Target, an orphan protein from Shewanella: MKLSVSNHTSNLYAKYVNVLACGDKPVSVFKLQEFTQDLAECQLLLNDFKWDDWYQNSHLVDSPEYIADASLHECQLLLTAMTRLERFSPGVMDNMRRQGVLIAILERCNNFSVKLAC

Starting nanobody (VHH): EVQLLESGGGEVQPGGSLRLSCAASGFTVSDYDMSWYRQAPGKQREWVSTIFSTGSTLYAESVKGRFTISRDNAKNTLYLQMSSLRAEDTAVYYCAKSDGSHIISALRLPRYWGQGTLVTVKP

This is the structural model for those sequences.
Amino acid sequence: MKLSVSNHTSNLYAKYVNVLACGDKPVSVFKLQEFTQDLAECQLLLNDFKWDDWYQNSHLVDSPEYIADASLHECQLLLTAMTRLERFSPGVMDNMRRQGVLIAILERCNNFSVKLAC
Amino acid sequence: EVQLLESGGGEVQPGGSLRLSCAASGFTVSDYDMSWYRQAPGKQREWVSTIFSTGSTLYAESVKGRFTISRDNAKNTLYLQMSSLRAEDTAVYYCAKSDGSHIISALRLPRYWGQGTLVTVKP
């Protein structure tokens, strides 16, 4: 049997891995809103988010390697920035899905859960 | 070709005001997210403010309430109005343009940078 994963993040991965797969077909605004609510319930959205912190760490979107090795806090920064930016620029979340960034974050978070559950 | 030319820097007393300008050519300012950054000697370049193509604005916490970003689309120019200036605001200020009209460009480091204009707030 593979390493166990926490119920919190493994439930999120299982629920969304197929829905948020990269590709050309857009995901509905309702589904993205549901995803955002689930992120908040999993404590993946920061309450004390500051744009200053994001801009000091903006390299996270430049390379898949940065996401694959990102800390939990870095994942939270990226997810929070995207959800906040969506209100100013609708379509940010779907664009990040299309580029494979959302799936990369979910996979990274699933690996945290595996390591933490050991 | 994208060009960004900052001006308006200089020496100012604490509490004073300056208006920085960034004349843009090779693109339409209002079609892109535009930003100001600054770099003090020996420090990392830091983000100051962004105006989105939509007109919405964001500010670093250290400048919120003191600085105002704006643009004049007829002159194709970006501005930074600075007031209540402090010694910690001393830096070279850079105008920056996002690397495309991608919806996520505000999340990335800008591709195009001006040469910078020096602001010195005397102690």
């Amino acid at each position: 049997m593979k390493l166990s994963v926490s119920n919190h993040t493994s439930n999120l991965y299982a629920k969304y891995v197929n829905v948020l797969a990269c590709g050309d077909k857009p995901v509905s605004v309702f589904k993205l809103q549901e995803f955002t609510q689930d992120l908040a319930e999993c404590q993946l959205l920061l309450n004390d988010f500051k744009w200053d912190d994001w801009y000091q760490n903006s390299h996270l979107v430049d390379s898949p390697e940065y996401i694959a090795d990102a800390s939990l806090h870095e994942c939270q920064l990226l997810l929070t920035a995207m959800t906040r930016l969506e209100r100013f620029s609708p379509g940010v979340m779907d664009n990040m899905r299309r580029q494979g960034v959302l799936i990369a974050i979910l996979e990274r978070c699933n690996n945290f859960s595996v390591k933490l559950a050991c | 070709e994208v060009q960004l030319l900052e001006s308006g820097g200089g020496e100012v007393q604490p509490g004073g005001s300056l208006r920085l300008s960034c004349a843009a050519s090779g693109f339409t300012v209002s079609d892109y997210d535009m930003s100001w950054y600054r770099q003090a000697p020996g420090k990392q370049r830091e983000w100051v403010s962004t105006i989105f193509s939509t007109g919405s604005t964001l500010y670093a916490e250290s400048v919120k309430g003191r600085f105002t970003i704006s643009r004049d689309n007829a002159k194709n120019t970006l501005y930074l109005q600075m007031s209540s200036l402090r010694a910690e605001d001393t830096a070279v200020y850079y105008c920056a343009k996002s690397d495309g009209s991608h919806i996520i460009s505000a999340l990335r480091l800008p591709r195009y940078w001006g040469q910078g204009t020096l602001v010195t707030v005397k102690p």

The target site is mostly helical. It presents aromatic Trp51, Trp54, Tyr55 and Phe88 and nonpolar Val61, Met82, Leu85, Val92 and Met96, together with polar Asp52, Asp62 and Asn95 and a Ser89-Pro90-Gly91 loop. Both chains are numbered sequentially, without an antibody numbering scheme. All structures and binding outcomes here are computed predictions, not experimental measurements.

In the starting binder, framework residues Trp47 and Glu61 meet the target around Asp52, while CDR2 covers target Trp51, Leu85 and Phe88. CDR3 runs from the target loop across to Trp54, Tyr55 and Val61. Each step is made on, and compared with, the best design so far, called the template.

Step 1, His102Ser/Ile104Asn/Arg108Lys in CDR3, weakens predicted binding. In the template, His102 has no stable partner, Ile104 lies against target Asn95 and Met96, and Arg108 touches target Val61 and hydrogen-bonds to Gln99. The variant cannot be placed reliably on the target, and the loss cannot be assigned to any one substitution.

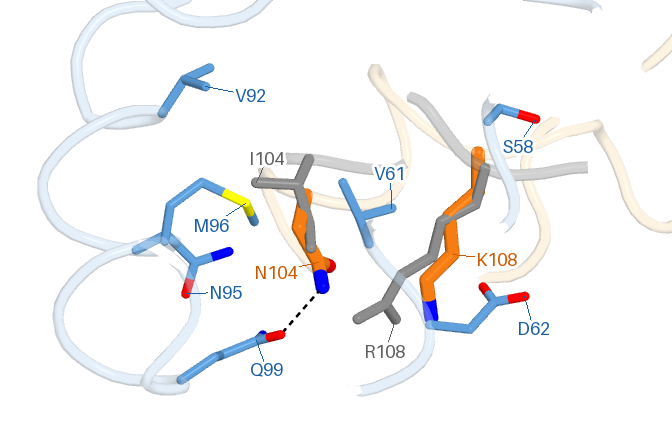
Ile104Asn and Arg108Lys near target Val61, Asn95, Met96 and Gln99, with old side chains gray, new ones orange and target residues blue. Only one of the repeated predictions is pictured each time, with dashes for its possible hydrogen bonds; the text follows the consensus of the predictions, so the two can differ.

In step 2, Leu58Phe in CDR2 is predicted to be deleterious. Binder Leu58 rests on target Trp51, whereas the phenylalanine variant has no dependable docking geometry. The larger ring may be hard to accommodate in this template, although there are no contacts to confirm it.

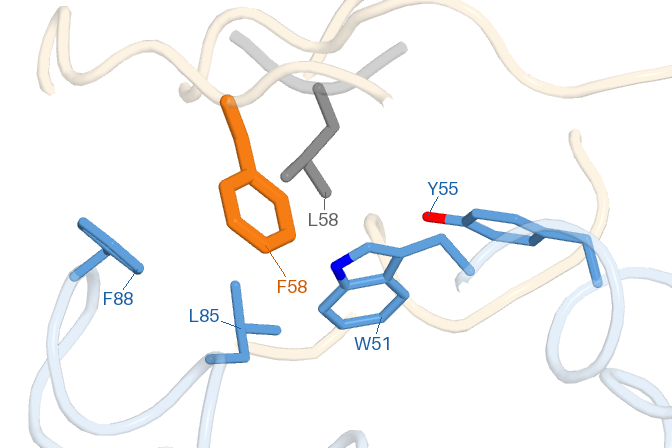
Leu58Phe beside target Trp51, Tyr55, Leu85 and Phe88.

Step 3, Ile104Gly, gives a better predicted binder and is carried forward. Glycine gives up the packing against target Asn95 and Met96 and only grazes Ser89 and Val92. Its neighbours gain, however: the backbone of binder Ile103 hydrogen-bonds to target Asn95, binder Leu107 reaches target Met82, and binder Arg108 bonds to the backbone of target Val61. Removing a branched side chain probably lets CDR3 settle more closely.

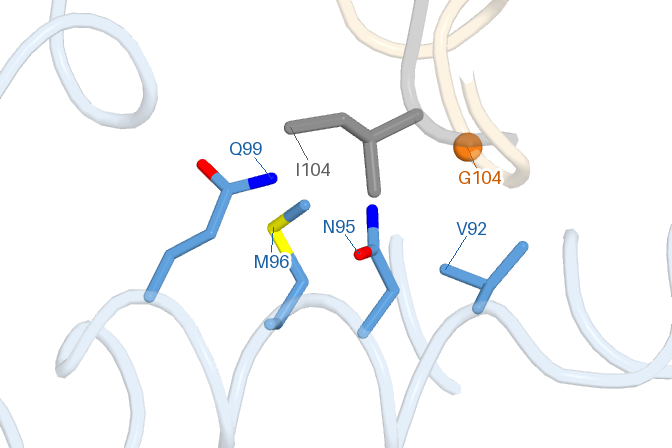
Ile104Gly with target Val92, Asn95, Met96 and Gln99.

With Ala106Leu in step 4, predicted binding is weaker. This CDR3 alanine touches target Leu85 and makes a backbone hydrogen bond to target Tyr55. Leucine contacts both residues but lacks the bond, and binder Ile103 loses target Val92. The extra bulk may displace the loop.

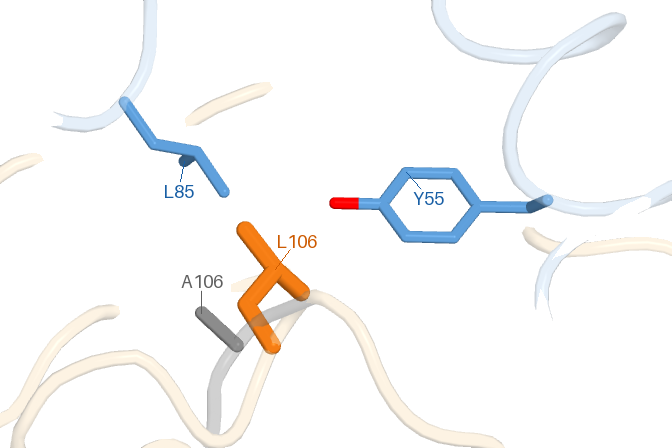
Ala106Leu next to target Tyr55 and Leu85.

Step 5 combines Phe52Lys/Leu107Ile and yields a much poorer predicted binder. In the template, Phe52 of CDR2 covers target Leu85 and Phe88, and Leu107 of CDR3 sits among target Trp54, Val61, Ala81, Met82, Leu85 and Met96. No reliable complex emerges for the variant. A charge on a nonpolar patch and altered branching in a pocket could both be costly, but this step does not separate them.

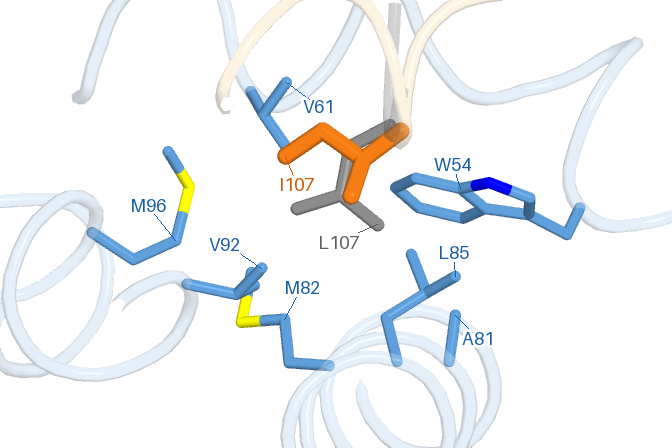
Leu107Ile among target Trp54, Val61, Met82, Leu85 and Met96.

In step 6, Ile103Pro is predicted to be beneficial and joins the template. Proline keeps the contacts with target Gly91 and Val92 and the backbone hydrogen bond to Asn95, and adds target Pro90. In CDR2, Thr54 gains a hydrogen bond to the backbone of target Phe88. Because its ring restricts the backbone, proline plausibly holds CDR3 in a shape that matches the target loop.

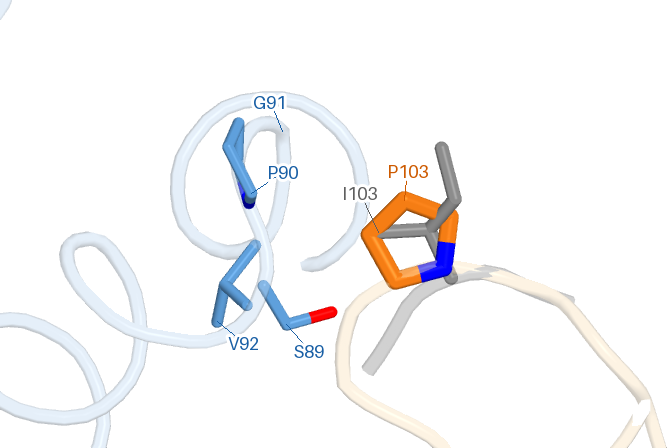
Ile103Pro against target Ser89, Pro90, Gly91 and Val92.

Step 7, His102Ser/Leu109Glu, strengthens predicted binding, and both substitutions are retained. Before and after, these CDR3 positions only brush the target, 102 at Asn95 and 109 at Ser58. Binder Gly104 gains a backbone hydrogen bond to target Ser89, suggesting an indirect effect on loop shape that cannot be credited to either substitution alone.

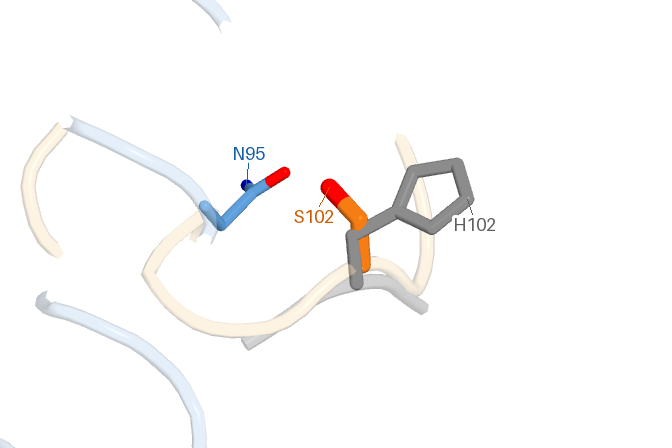
His102Ser near target Asn95.

In step 8, Pro103Ile gives a poorer predicted binder. The restored isoleucine still meets target Gly91, Val92 and Asn95, but the Pro90 contact disappears, as does the bond from binder Gly104 to target Ser89. Added packing of binder Ala106 and Leu107, on target Leu85 and Met96 respectively, does not compensate. The result agrees with step 6.

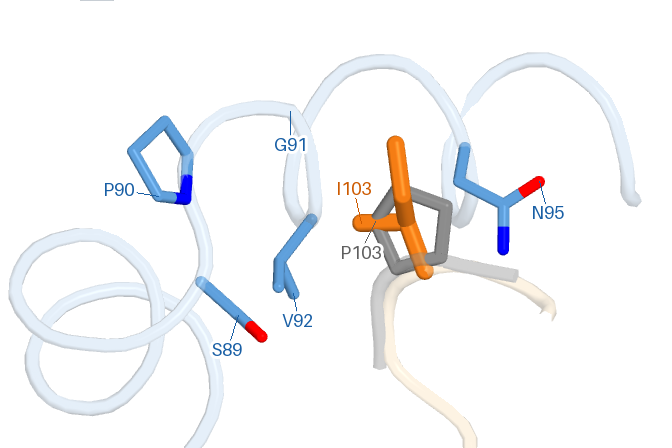
Pro103Ile with target Ser89, Pro90, Gly91, Val92 and Asn95.

Step 9, Pro103His, is predicted to be strongly deleterious. Histidine stays against target Pro90 and Gly91, keeps the bond to Asn95 and even adds one to the Pro90 backbone. It loses target Val92, however, and binder Gly104 no longer bonds to target Ser89. An extra polar contact appears to be a poor exchange for proline's compact, nonpolar fit and backbone restraint.

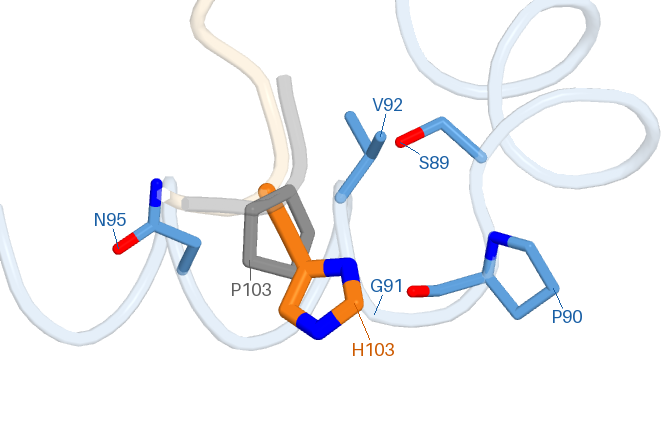
Pro103His beside target Ser89, Pro90, Gly91, Val92 and Asn95.

With Leu58Thr/Ala106Leu/Leu107Met in step 10, predicted binding is much weaker. Binder Thr58 retains target Phe88 but loses Trp51, and binder Glu61 parts from target Asp52, which now lies near the like charge of binder Glu46. Leu106 keeps its backbone bond and touches target Leu85, while Met107 extends to target Val61, Leu78, Val92 and Met96. The broader CDR3 packing may come at the expense of the framework side of the interface, though individual effects are unresolved.

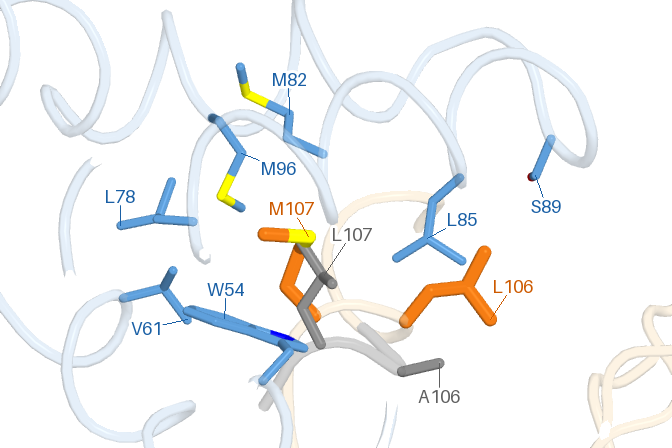
Leu107Met and Ala106Leu amid target Trp54, Val61, Leu78, Met82, Leu85 and Met96.

Step 11 makes Leu107Ile alone, and predicted binding weakens. Isoleucine remains in the nonpolar pocket, trading target Ala81 for Val61, Val92 and Met96, but loses the backbone hydrogen bond to target Trp54. Packing of binder Glu61 on target Asp52 and of binder Pro103 on target Pro90 also lapses. Branching next to the backbone probably changes how the loop is seated.

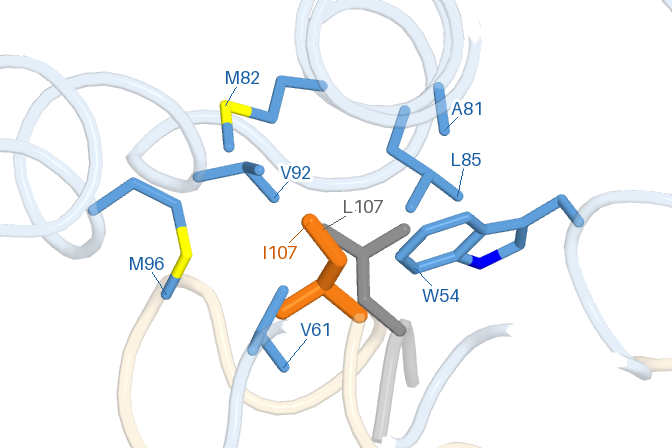
Leu107Ile with target Trp54, Val61, Ala81, Met82, Val92 and Met96.

In step 12, Phe52Leu/Arg108Phe is predicted to be neutral, so the template is unchanged. Binder Leu52 covers target Leu85 and Phe88, as phenylalanine does. Binder Phe108 lies on target Val61 and Met96, giving up arginine's salt bridge to Asp62 and its hydrogen bonds to Gln99 and the Val61 backbone. The bond from binder Gly104 to target Ser89 is also lost. Nonpolar packing may roughly offset these polar losses.

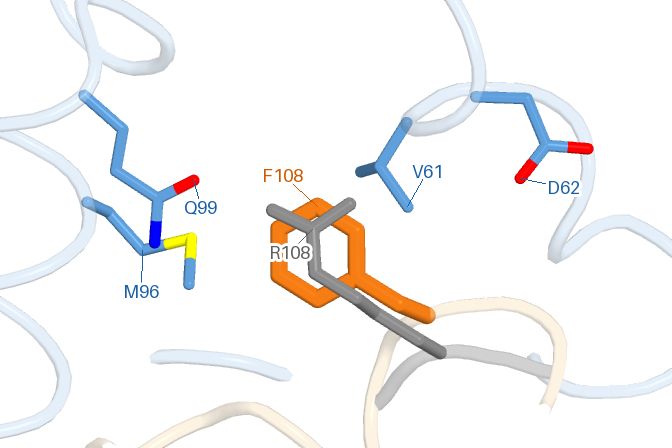
Arg108Phe near target Val61, Asp62, Met96 and Gln99.

Step 13, Leu58Trp/Leu107Tyr, produces a far poorer predicted binder. Template Leu58 contacts target Trp51 and Phe88, and Leu107 fits among target Trp54, Ala81, Met82 and Leu85. With large aromatic residues at both positions, the binder's placement becomes uncertain. Crowding is a reasonable inference, but either position could be responsible.

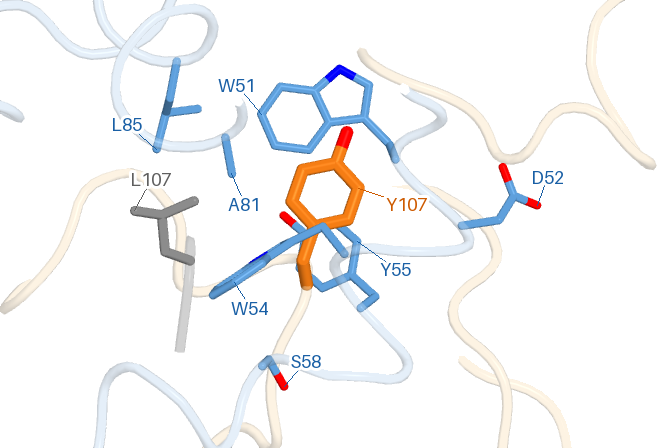
Leu107Tyr, with the variant superimposed on the template's pose, near target Trp51, Trp54, Tyr55, Ala81 and Leu85.

In step 14, Phe52Trp is predicted to be deleterious. Tryptophan still contacts target Leu85 and Phe88, and the losses appear elsewhere: binder Leu58 leaves target Phe88, binder Pro103 leaves target Pro90, and binder Gly104 loses its bond to target Ser89. The larger indole seems to disturb the surrounding fit without finding new partners.

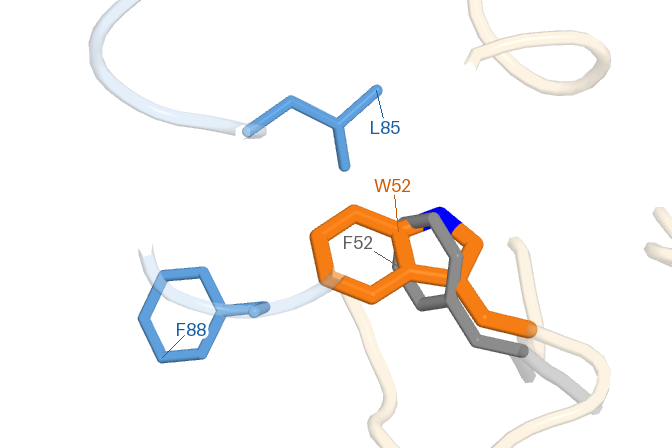
Phe52Trp against target Leu85 and Phe88.

Step 15 introduces Ser102Thr/Pro103Leu, and predicted binding is weaker. Thr102 makes no lasting contact, where serine grazes target Asn95. Leu103 retains the backbone bond to that residue and lies against it and Gly91, but loses target Pro90 and Val92. Binder Gly104 again loses its bond. This resembles the other proline replacements, although threonine may contribute.

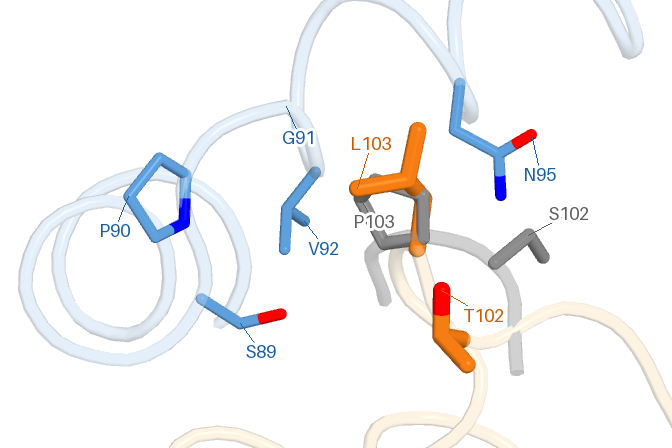
Pro103Leu and Ser102Thr with target Ser89, Pro90, Gly91, Val92 and Asn95.

In step 16, Phe52Leu/Arg108Phe/Glu109Met gives stronger predicted binding, and all three substitutions enter the template. Binder Leu52 maintains contact with target Leu85 and Phe88. Whereas Glu109 only skims target Ser58, Met109 packs against target Val61 and forms a backbone-to-backbone hydrogen bond with it. Binder Phe108 now nestles among target Trp54, Leu60, Val61, Pro64 and Met96.

Only Glu109Met distinguishes this variant from that of step 12, so it accounts for the gain in this background. Methionine may draw the loop in and seat the adjacent ring, and removing a negative charge near this partly acidic surface may also help. The bond from binder Gly104 to target Ser89 is lost, so it appears dispensable.

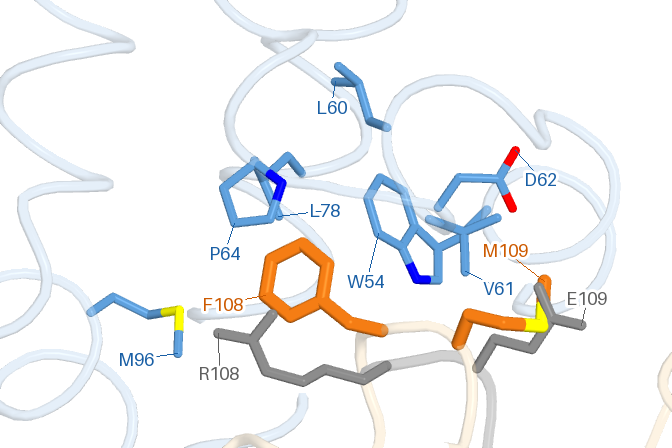
Arg108Phe and Glu109Met among target Trp54, Leu60, Val61, Asp62, Pro64 and Met96.

Step 17, Leu58Phe, leaves predicted binding about the same and is not retained. Binder Leu58 here touches target Trp51, and phenylalanine adds Leu85 and Phe88 without evident benefit. The same substitution is deleterious in the step 2 prediction. The smaller residue now at binder position 52 may leave room for the ring, although the two templates also differ in CDR3.

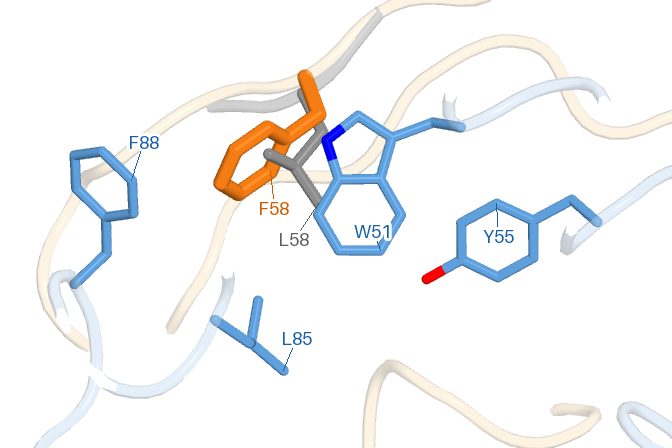
Leu58Phe with target Trp51, Tyr55, Leu85 and Phe88.

The best design in the series is that of step 16, which differs from the start by Phe52Leu/His102Ser/Ile103Pro/Ile104Gly/Arg108Phe/Leu109Met. Its predicted binding is far stronger than that of the starting nanobody, and its interface is modelled with confidence.

Final nanobody: EVQLLESGGGEVQPGGSLRLSCAASGFTVSDYDMSWYRQAPGKQREWVSTILSTGSTLYAESVKGRFTISRDNAKNTLYLQMSSLRAEDTAVYYCAKSDGSSPGSALFMPRYWGQGTLVTVKP

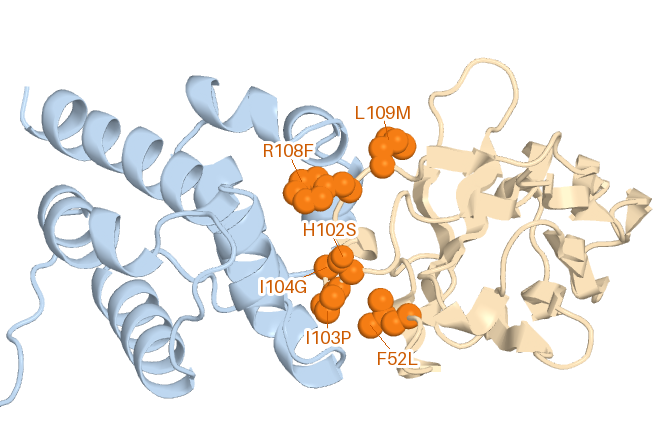
The whole final complex, with the target pale blue, the binder pale orange and side chains that differ from the start as orange spheres.

The predictions favor a binder that covers this target's nonpolar helical surface with closely fitting side chains and secures CDR3 through backbone hydrogen bonds to target Trp54, Tyr55, Val61 and Asn95. At the centre, they prefer leucine at binder position 107, in the pocket formed by target Trp54, Ala81, Met82 and Leu85. Binder Pro103 and Gly104 suit the target loop, and small Ala106 is preferred to leucine. Binder Phe108 paired with Met109 suits the patch around target Val61. Binder position 102 is peripheral, and its serine has no separately established benefit.

Outside CDR3, the predictions favor leucine or phenylalanine at binder position 52, over target Leu85 and Phe88, and leucine at 58, over target Trp51, where phenylalanine is tolerated in only one of two backgrounds. Binder Trp47, Thr54, Ser56 and Glu61 complete the interface but are not varied. The predictions argue against replacing binder Pro103, and against isoleucine at 104 or 107, leucine at 106 and tryptophan at 52. Lysine at 52, threonine or tryptophan at 58, and methionine or tyrosine at 107 are also suspect, though each appears only in combination. A larger side chain that touches more of the target is not favored when it costs the surrounding residues their fit.